# Designing an antibody Fv against KhpA

The target is the RNA-binding protein KhpA from unclassified Candidatus Dependentiae, or possibly one domain of it: MIKDLVEYTIKKIVEEPEKVSVIETQEGKRIVLEVRVASVDVGKVIGKEGRTIKALRNMVSALSEKDSEFLLDVVEAK

The starting Fv, with each chain numbered sequentially: VH: EVHLLESGGNLVQPGGSLRLSCAASGFTFSSYGMSWVRQAPGKGLEWVSGVDSSGAYTDYADAVKGRFTITRDNSKNTLYLQMNSLRAEDTAIYYCAKSSRRTIIIGFDSWGQGTLVTVSS VL: DIQMTQSPSSLSASVGDRVTITCQASQDINKELAWYQQKPGKAPELRIYDATRLQTGVPSRFSGSGSGTDFTFTISSLQPEDIATYYCQQNDLLPLTFGPGTKVDIK

Here is the predicted structure of the unmutated complex.
């Protein structure tokens, strides 16, 4: 599943992998992957100028079905 | 109904400081990224700074890095911009802008009316 | 930084005319582009997001097209209330950047 791949990948790049979770929800035709990470890790997932989260979005797009649309949100876990 | 109201714009001399505020209502403030966008008189729009929904991620346009600090207080539904070492080229209307999602790397679905900052001798 | 350009810088057209504005990005931004309308003396308002999608409540005479580097905003039948400056904005990378604007007037 794309959600599990995103979660696995995020856990490999953050300082606190135990706080990582990915929540999948449906918003119309779009699937939202809400990536939750520790506060210290939000910037690592986004990356300089947003380049890391853009790379993750491209990975998800490459793996998704032709008519599927994914959104990635990154937020601090509570 | 989403409502954003900026305040704190004023006339200041070069080198001075101002703090802008943006009061938000009509939506769950803590669920959305927020930005400041400015517009010099008669000119186009320029993104200044943004902060994600949690406050954990901020970024700045190069022109204001080191001089401006964006913060948010989710308990007060308020966005702030601390502006230090002001220059004449900072003269603009400053808009509070709401991201359509938690991130700031997205478009703005609501804007305030703006507050005017004038930096002049 | 991703540079955005727009063409034309200004135009005048008659009520009912089809109006077309173009926007170009200095690099591929996929569909990460928004169009804003700013009426004189007012704040900007979102009209199109994701290059082609109409924001809720926006009249169907507005449309957007394009992907990659070349984008078009169209008003199929210009109305008096459409007098405004129109800005494109990329949201692919930080800093977010806007085009210089296209001023639309009625003849």
């Amino acid at each position: 599943m794309i959600k599990d791949l995103v979660e696995y990948t995020i856990k490999k790049i953050v300082e606190e992998p135990e706080k990582v979770s990915v929540i999948e929800t449906q918003e119309g035709k779009r699937i939202v992957l809400e990536v939750r990470v520790a506060s210290v890790d939000v910037g690592k997932v986004i990356g300089k100028e947003g380049r890391t989260i853009k790379a993750l979005r491209n990975m998800v797009s490459a793996l998704s079905e032709k008519d599927s649309e994914f959104l990635l949100d990154v937020v601090e876990a509570k | 109904e989403v409502h954003l109201l900026e305040s704190g714009g004023n006339l200041v001399q070069p080198g001075g400081s101002l703090r802008l505020s943006c009061a938000a209502s009509g939506f769950t403030f803590s669920s959305y990224g927020m930005s400041w966008v400015r517009q010099a008189p008669g000119k186009g729009l320029e993104w200044v700074s943004g902060v994600d929904s949690s406050g954990a991620y901020t970024d700045y346009a190069d022109a204001v890095k080191g001089r401006f600090t964006i913060t948010r207080d989710n308990s007060k539904n308020t966005l702030y911009l601390q502006m230090n070492s002001l220059r004449a080229e900072d003269t603009a209307i400053y808009y509070c802008a709401k991201s359509s999602r938690r991130t700031i790397i997205i478009g703005f679905d609501s804007w305030g009316q703006g507050t005017l900052v004038t930096v002049s001798s | 930084d991703i540079q955005m350009t727009q063409s034309p810088s200004s135009l005048s057209a008659s009520v009912g005319d089809r109006v077309t504005i173009t926007c170009q990005a200095s690099q591929d931004i996929n569909k990460e582009l928004a169009w804003y309308q700013q009426k004189p003396g007012k704040a900007p308002e979102l009209r199109i997001y994701d290059a082609t999608r109409l924001q809720t409540g926006v009249p169907s005479r507005f449309s957007g097209s394009g992907s990659g580097t070349d984008f078009t905003f169209t008003i199929s039948s210009l109305q008096p209330e459409d007098i405004a400056t129109y800005y494109c904005q990329q949201n692919d990378l930080l800093p977010l950047t806007f085009g210089p604007g296209t001023k639309v007037d009625i003849k």

All structures and outcomes here come from computed predictions, not from measurements.

## CDR-H3 and the target's strands

What does VH R102N do to predicted binding? It improves it. The arginine forms a salt bridge with target E34 and lies against V75. Asparagine gives up the bridge but keeps V75, adds contact with D73 and hydrogen-bonds to the backbone of V74, so a short polar group seems to suit this strand. The mutant becomes the parent sequence, the best design so far, on which further substitutions are made.

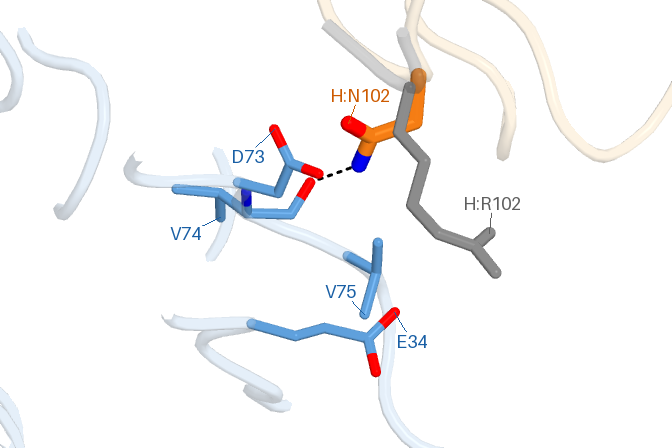
VH R102N near target E34, D73, V74 and V75, with the old side chain gray, the new one orange and target residues blue. Each close-up shows one of several predicted models, with close polar atoms joined by dashes; the discussion ignores those that don't recur across predictions.

Will VH A56S with VH R101G let the binder engage the target more strongly? No, less strongly, the prediction says. Glycine loses R101's salt bridges to target E27 and D73 and its packing against L71, while serine only grazes V42, where alanine rested. Either loss could be responsible, and the parent sequence stays.

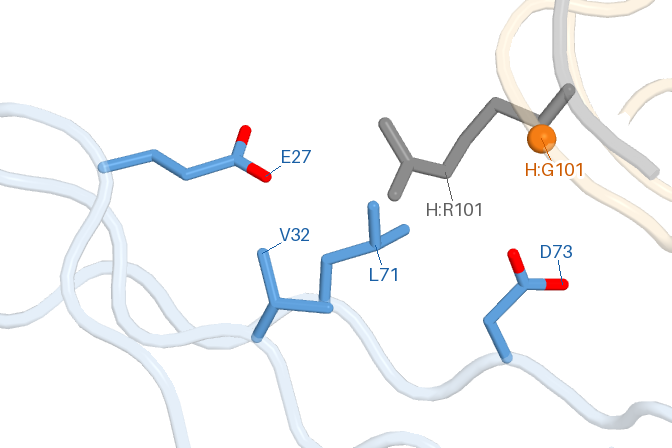
VH R101G with target E27, V32, L71 and D73.

## CDR-L1 and CDR-H2

Does VL E32Q damage the interface? No, predicted binding holds. Neither glutamate nor glutamine makes lasting contact with the target, which probably explains why removing the charge matters little. The substitution is not kept.

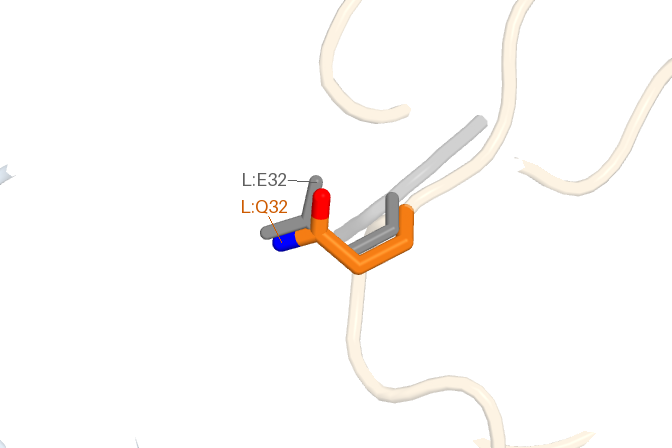
VL E32Q, with no target residue near enough to draw.

Is the VH D59Q mutant a downgrade from the parent sequence? No, it is predicted to be a lateral move. This position also has no consistent target contact before or after, and the aspartate stays.

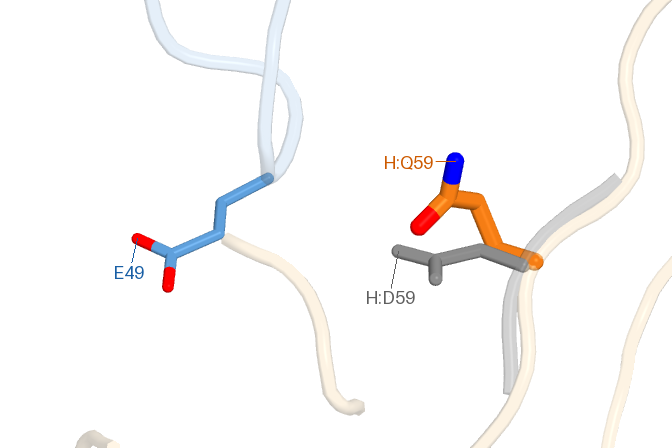
VH D59Q and target E49.

## CDR-L3 and the loops around it

How does VL D92F affect predicted binding? It impairs it greatly. The aspartate pairs with the positive charge of target K54, whereas phenylalanine can only lie against the lysine. VL E32 picks up a salt bridge to K54, apparently without making up the loss.

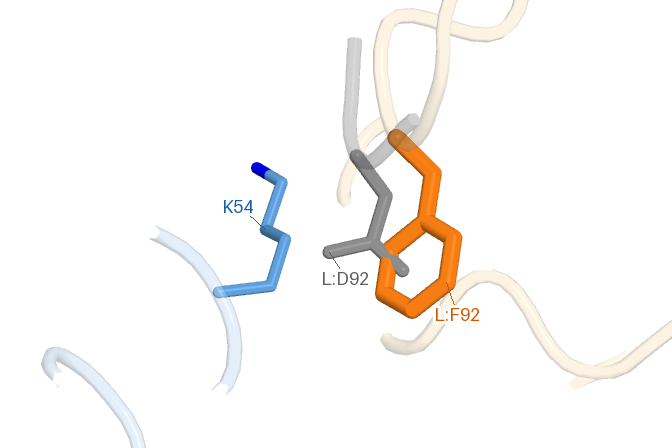
VL D92F beside target K54.

Will VH R101P with VL L93S strengthen engagement? No, it is predicted to be far weaker, and no reliable bound arrangement emerges. In the parent sequence, R101 bridges to target E27 and D73, and L93 rests against R51 and K54. Proline removes a charge and constrains the backbone, and serine removes greasy bulk, but their effects cannot be separated.

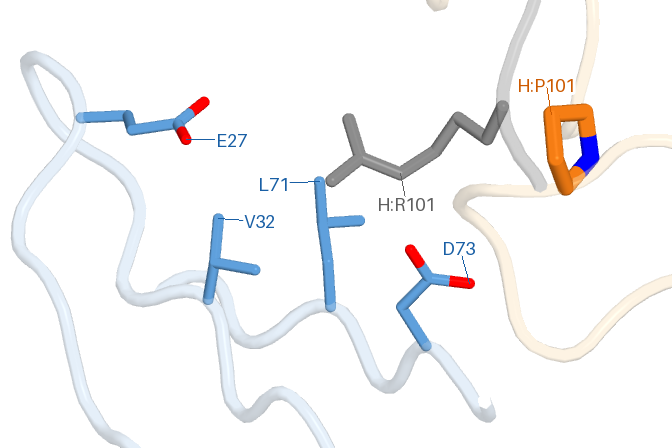
VH R101P with target E27, V32, L71 and D73.

Does VL D92T harm the interface? Yes, predicted binding suffers, though less than with phenylalanine. Threonine replaces the salt bridge to target K54 with a hydrogen bond. The two mutants suggest that a polar partner for this lysine helps and a negative one helps more.

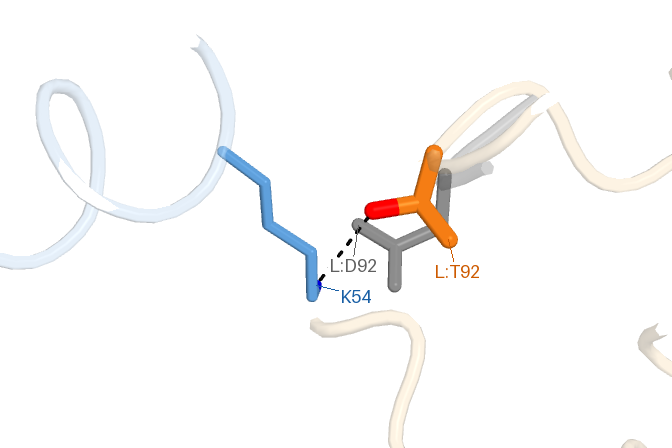
VL D92T beside target K54.

Should VL L93N count as a downgrade? Yes, a large one in the prediction. Leucine lies along target R51 and K54, whose long carbon stems can make hydrophobic contact despite their charged tips. Asparagine offers a hydrogen bond to R51 instead, and the binder shifts, separating VH R101 from target E27 and VH Y57 from I46. The leucine may help hold the whole Fv in position.

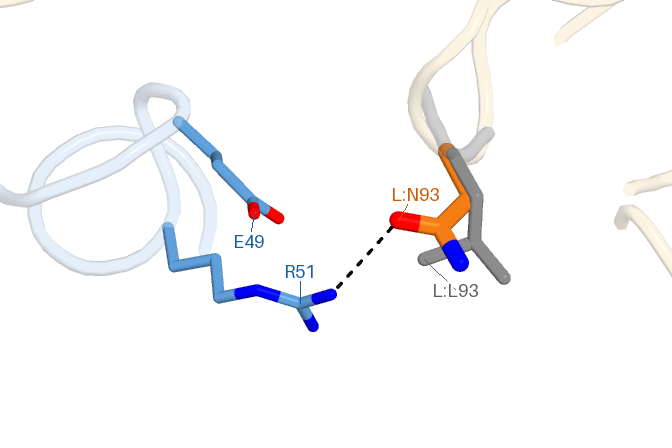
VL L93N near target E49 and R51, with the old binder overlaid on the new pose.

What do VH R101K and VH N102R together do to predicted binding? They impair it. Lysine keeps the salt bridge to target E27 but loses the one to D73. Arginine at 102 regains its bridge to E34, but this undoes an earlier improvement, so the lysine need not be at fault. The parent sequence is unchanged.

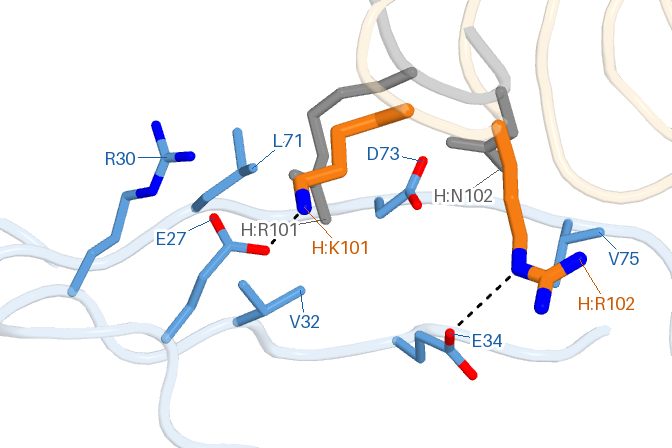
VH R101K and N102R among target E27, R30, E34, L71, D73 and V75.

Will VL E32Q with VL L94R make the binder engage more strongly? Yes, more strongly, according to the prediction. Q32 now lies against target R57. R94 keeps leucine's packing and backbone hydrogen bond with E49, and elsewhere VH T103 gains contact with I46 while VH R101 loses its bridge to D73.

Since E32Q alone changed little, the gain appears to need L94R, alone or in partnership. A positive charge may suit the acidic E49, although no salt bridge appears. Both substitutions enter the parent sequence.

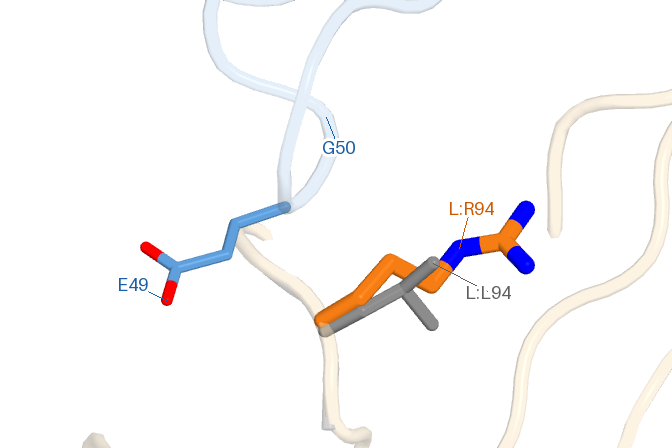
VL L94R beside target E49 and G50.

## CDR-H2, CDR-H3 and their VL neighbors

Does VH S54Y damage the interface? Yes, predicted binding suffers badly. Serine sits against target E76, and tyrosine keeps that contact while also reaching K78. The ring may be too bulky here, but the contacts do not explain so large a drop.

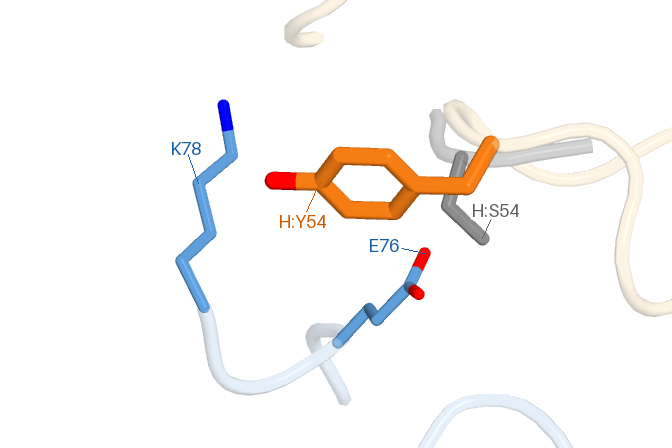
VH S54Y with target E76 and K78.

Is the mutant carrying VH N102S and VH I106R a downgrade? Yes, a steep one in the prediction, with no dependable placement on the target. In the parent sequence, N102 makes a backbone hydrogen bond to target D73 and rests on V75, while I106 brushes R30 and L71. Serine may cover too little of the strand, or arginine may be repelled by R30. The pair cannot tell us which.

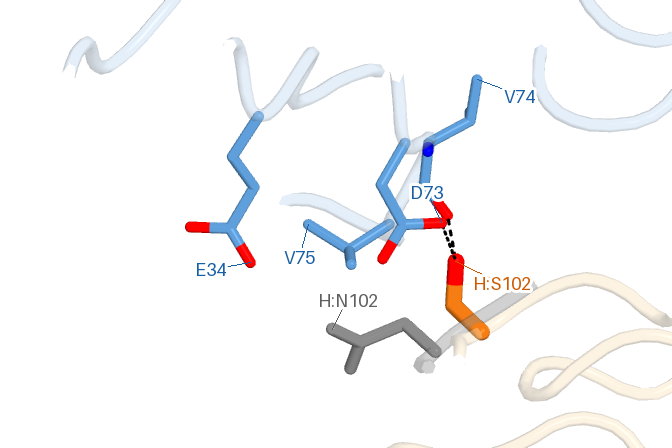
VH N102S with target E34, D73, V74 and V75.

What is the predicted effect of VH D52E on binding? It impairs it sharply. Aspartate just grazes target V42, and glutamate makes no lasting contact. Nearby VH A56 also loses its packing against S39 and V42, so the longer acid may disturb how CDR-H2 sits on this helix.

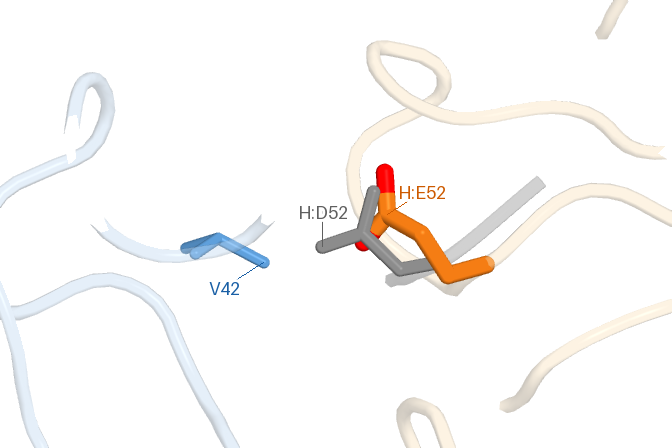
VH D52E near target V42.

Will VH A56G with VL R94L tighten the binder's hold? No, it is expected to loosen. Glycine loses alanine's contacts with target S39 and V42, and VH T103 comes away from I46 and V74. Leucine keeps the same contacts with E49 as arginine. The missing methyl group, the missing charge or both could matter, and neither substitution is kept.

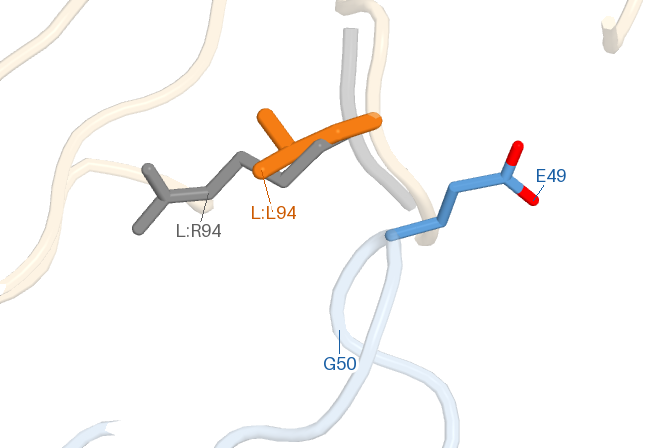
VL R94L beside target E49 and G50.

Does VH D52H hurt the interface? No, it is predicted to benefit binding. Where aspartate scarcely reached target V42, histidine packs against it and hydrogen-bonds to the backbone of V74. VH Y57 also gains a hydrogen bond to the backbone of G47. Given the glutamate result, length alone seems insufficient, and a ring that can both pack and hydrogen-bond appears to fit better. This mutant becomes the parent sequence.

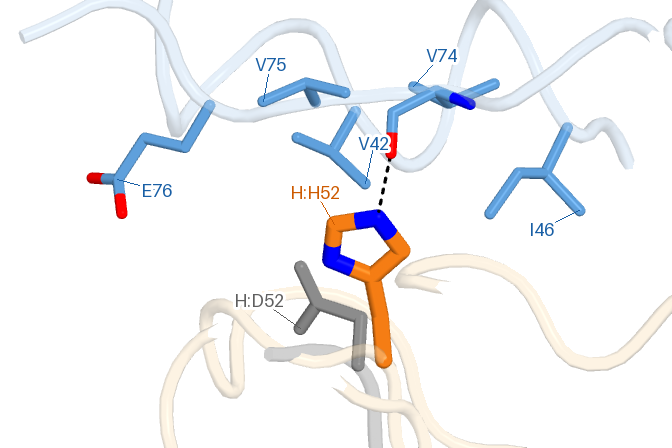
VH D52H among target V42, I46, V74, V75 and E76.

Is VH I106V with VL D92S a step down? Yes, a large predicted one. Valine loses isoleucine's packing against target L71. D92, which in this parent sequence forms salt bridges to both K54 and R57, gives way to a serine that just hydrogen-bonds to K54. That fits the other losses at VL 92, although the valine may contribute too.

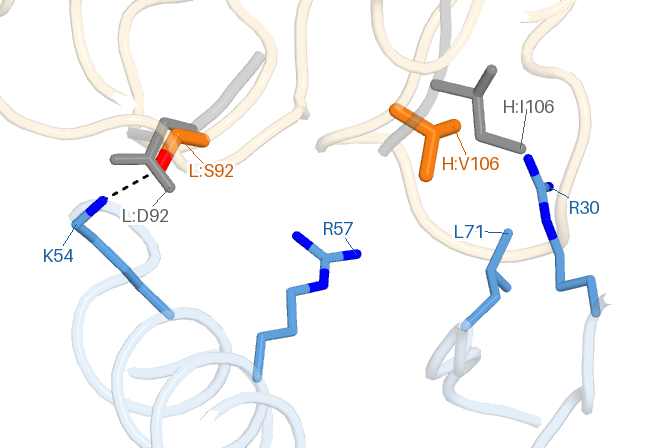
VL D92S and VH I106V with target R30, K54, R57 and L71.

## What KhpA wants from a binder

The best design carries VH D52H and R102N with VL E32Q and L94R. It has a confidently modelled interface and is predicted to bind far better than the starting Fv.

Its sequence is: VH: EVHLLESGGNLVQPGGSLRLSCAASGFTFSSYGMSWVRQAPGKGLEWVSGVHSSGAYTDYADAVKGRFTITRDNSKNTLYLQMNSLRAEDTAIYYCAKSSRNTIIIGFDSWGQGTLVTVSS VL: DIQMTQSPSSLSASVGDRVTITCQASQDINKQLAWYQQKPGKAPELRIYDATRLQTGVPSRFSGSGSGTDFTFTISSLQPEDIATYYCQQNDLRPLTFGPGTKVDIK

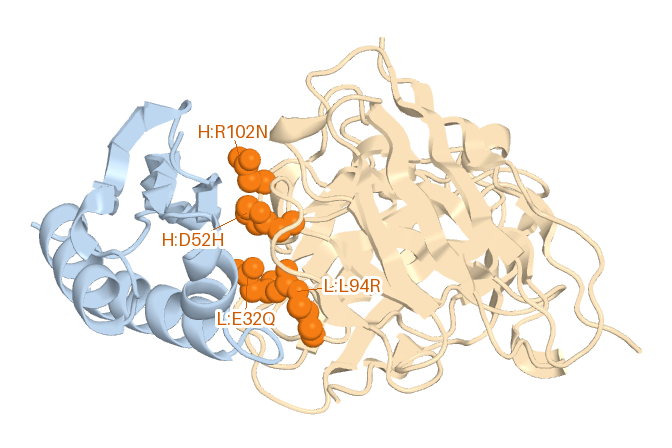
The whole final complex, with the target pale blue, the binder pale orange and side chains that differ from the start as orange spheres.

Along the target's D73 to V75 strand, the predictions favor compact hydrogen-bonding residues: VH H52, which also covers V42, and VH N102, with T103 alongside. At the basic helix, they favor an acid at VL 92 for target K54 and R57, and hydrophobic leucine at VL 93 against R51 and K54. Near target E49, they lean toward arginine at VL 94, tested together with Q32.

VH R101 facing target E27, I106 on L71 and A56 on V42 look worth keeping, though each was changed only as part of a pair. VH Y57 on target I46, and the salt bridges from VL D50 to R30 and VL R53 to E69, also support the modelled interface but are untested.

The predictions argue against neutralizing VL 92, putting asparagine at VL 93, lengthening the acid at VH 52 or placing tyrosine at VH 54. They also caution against valuing every contact alike, since giving up the salt bridge to target E34 comes with a gain, while reaching K78 comes with a large loss.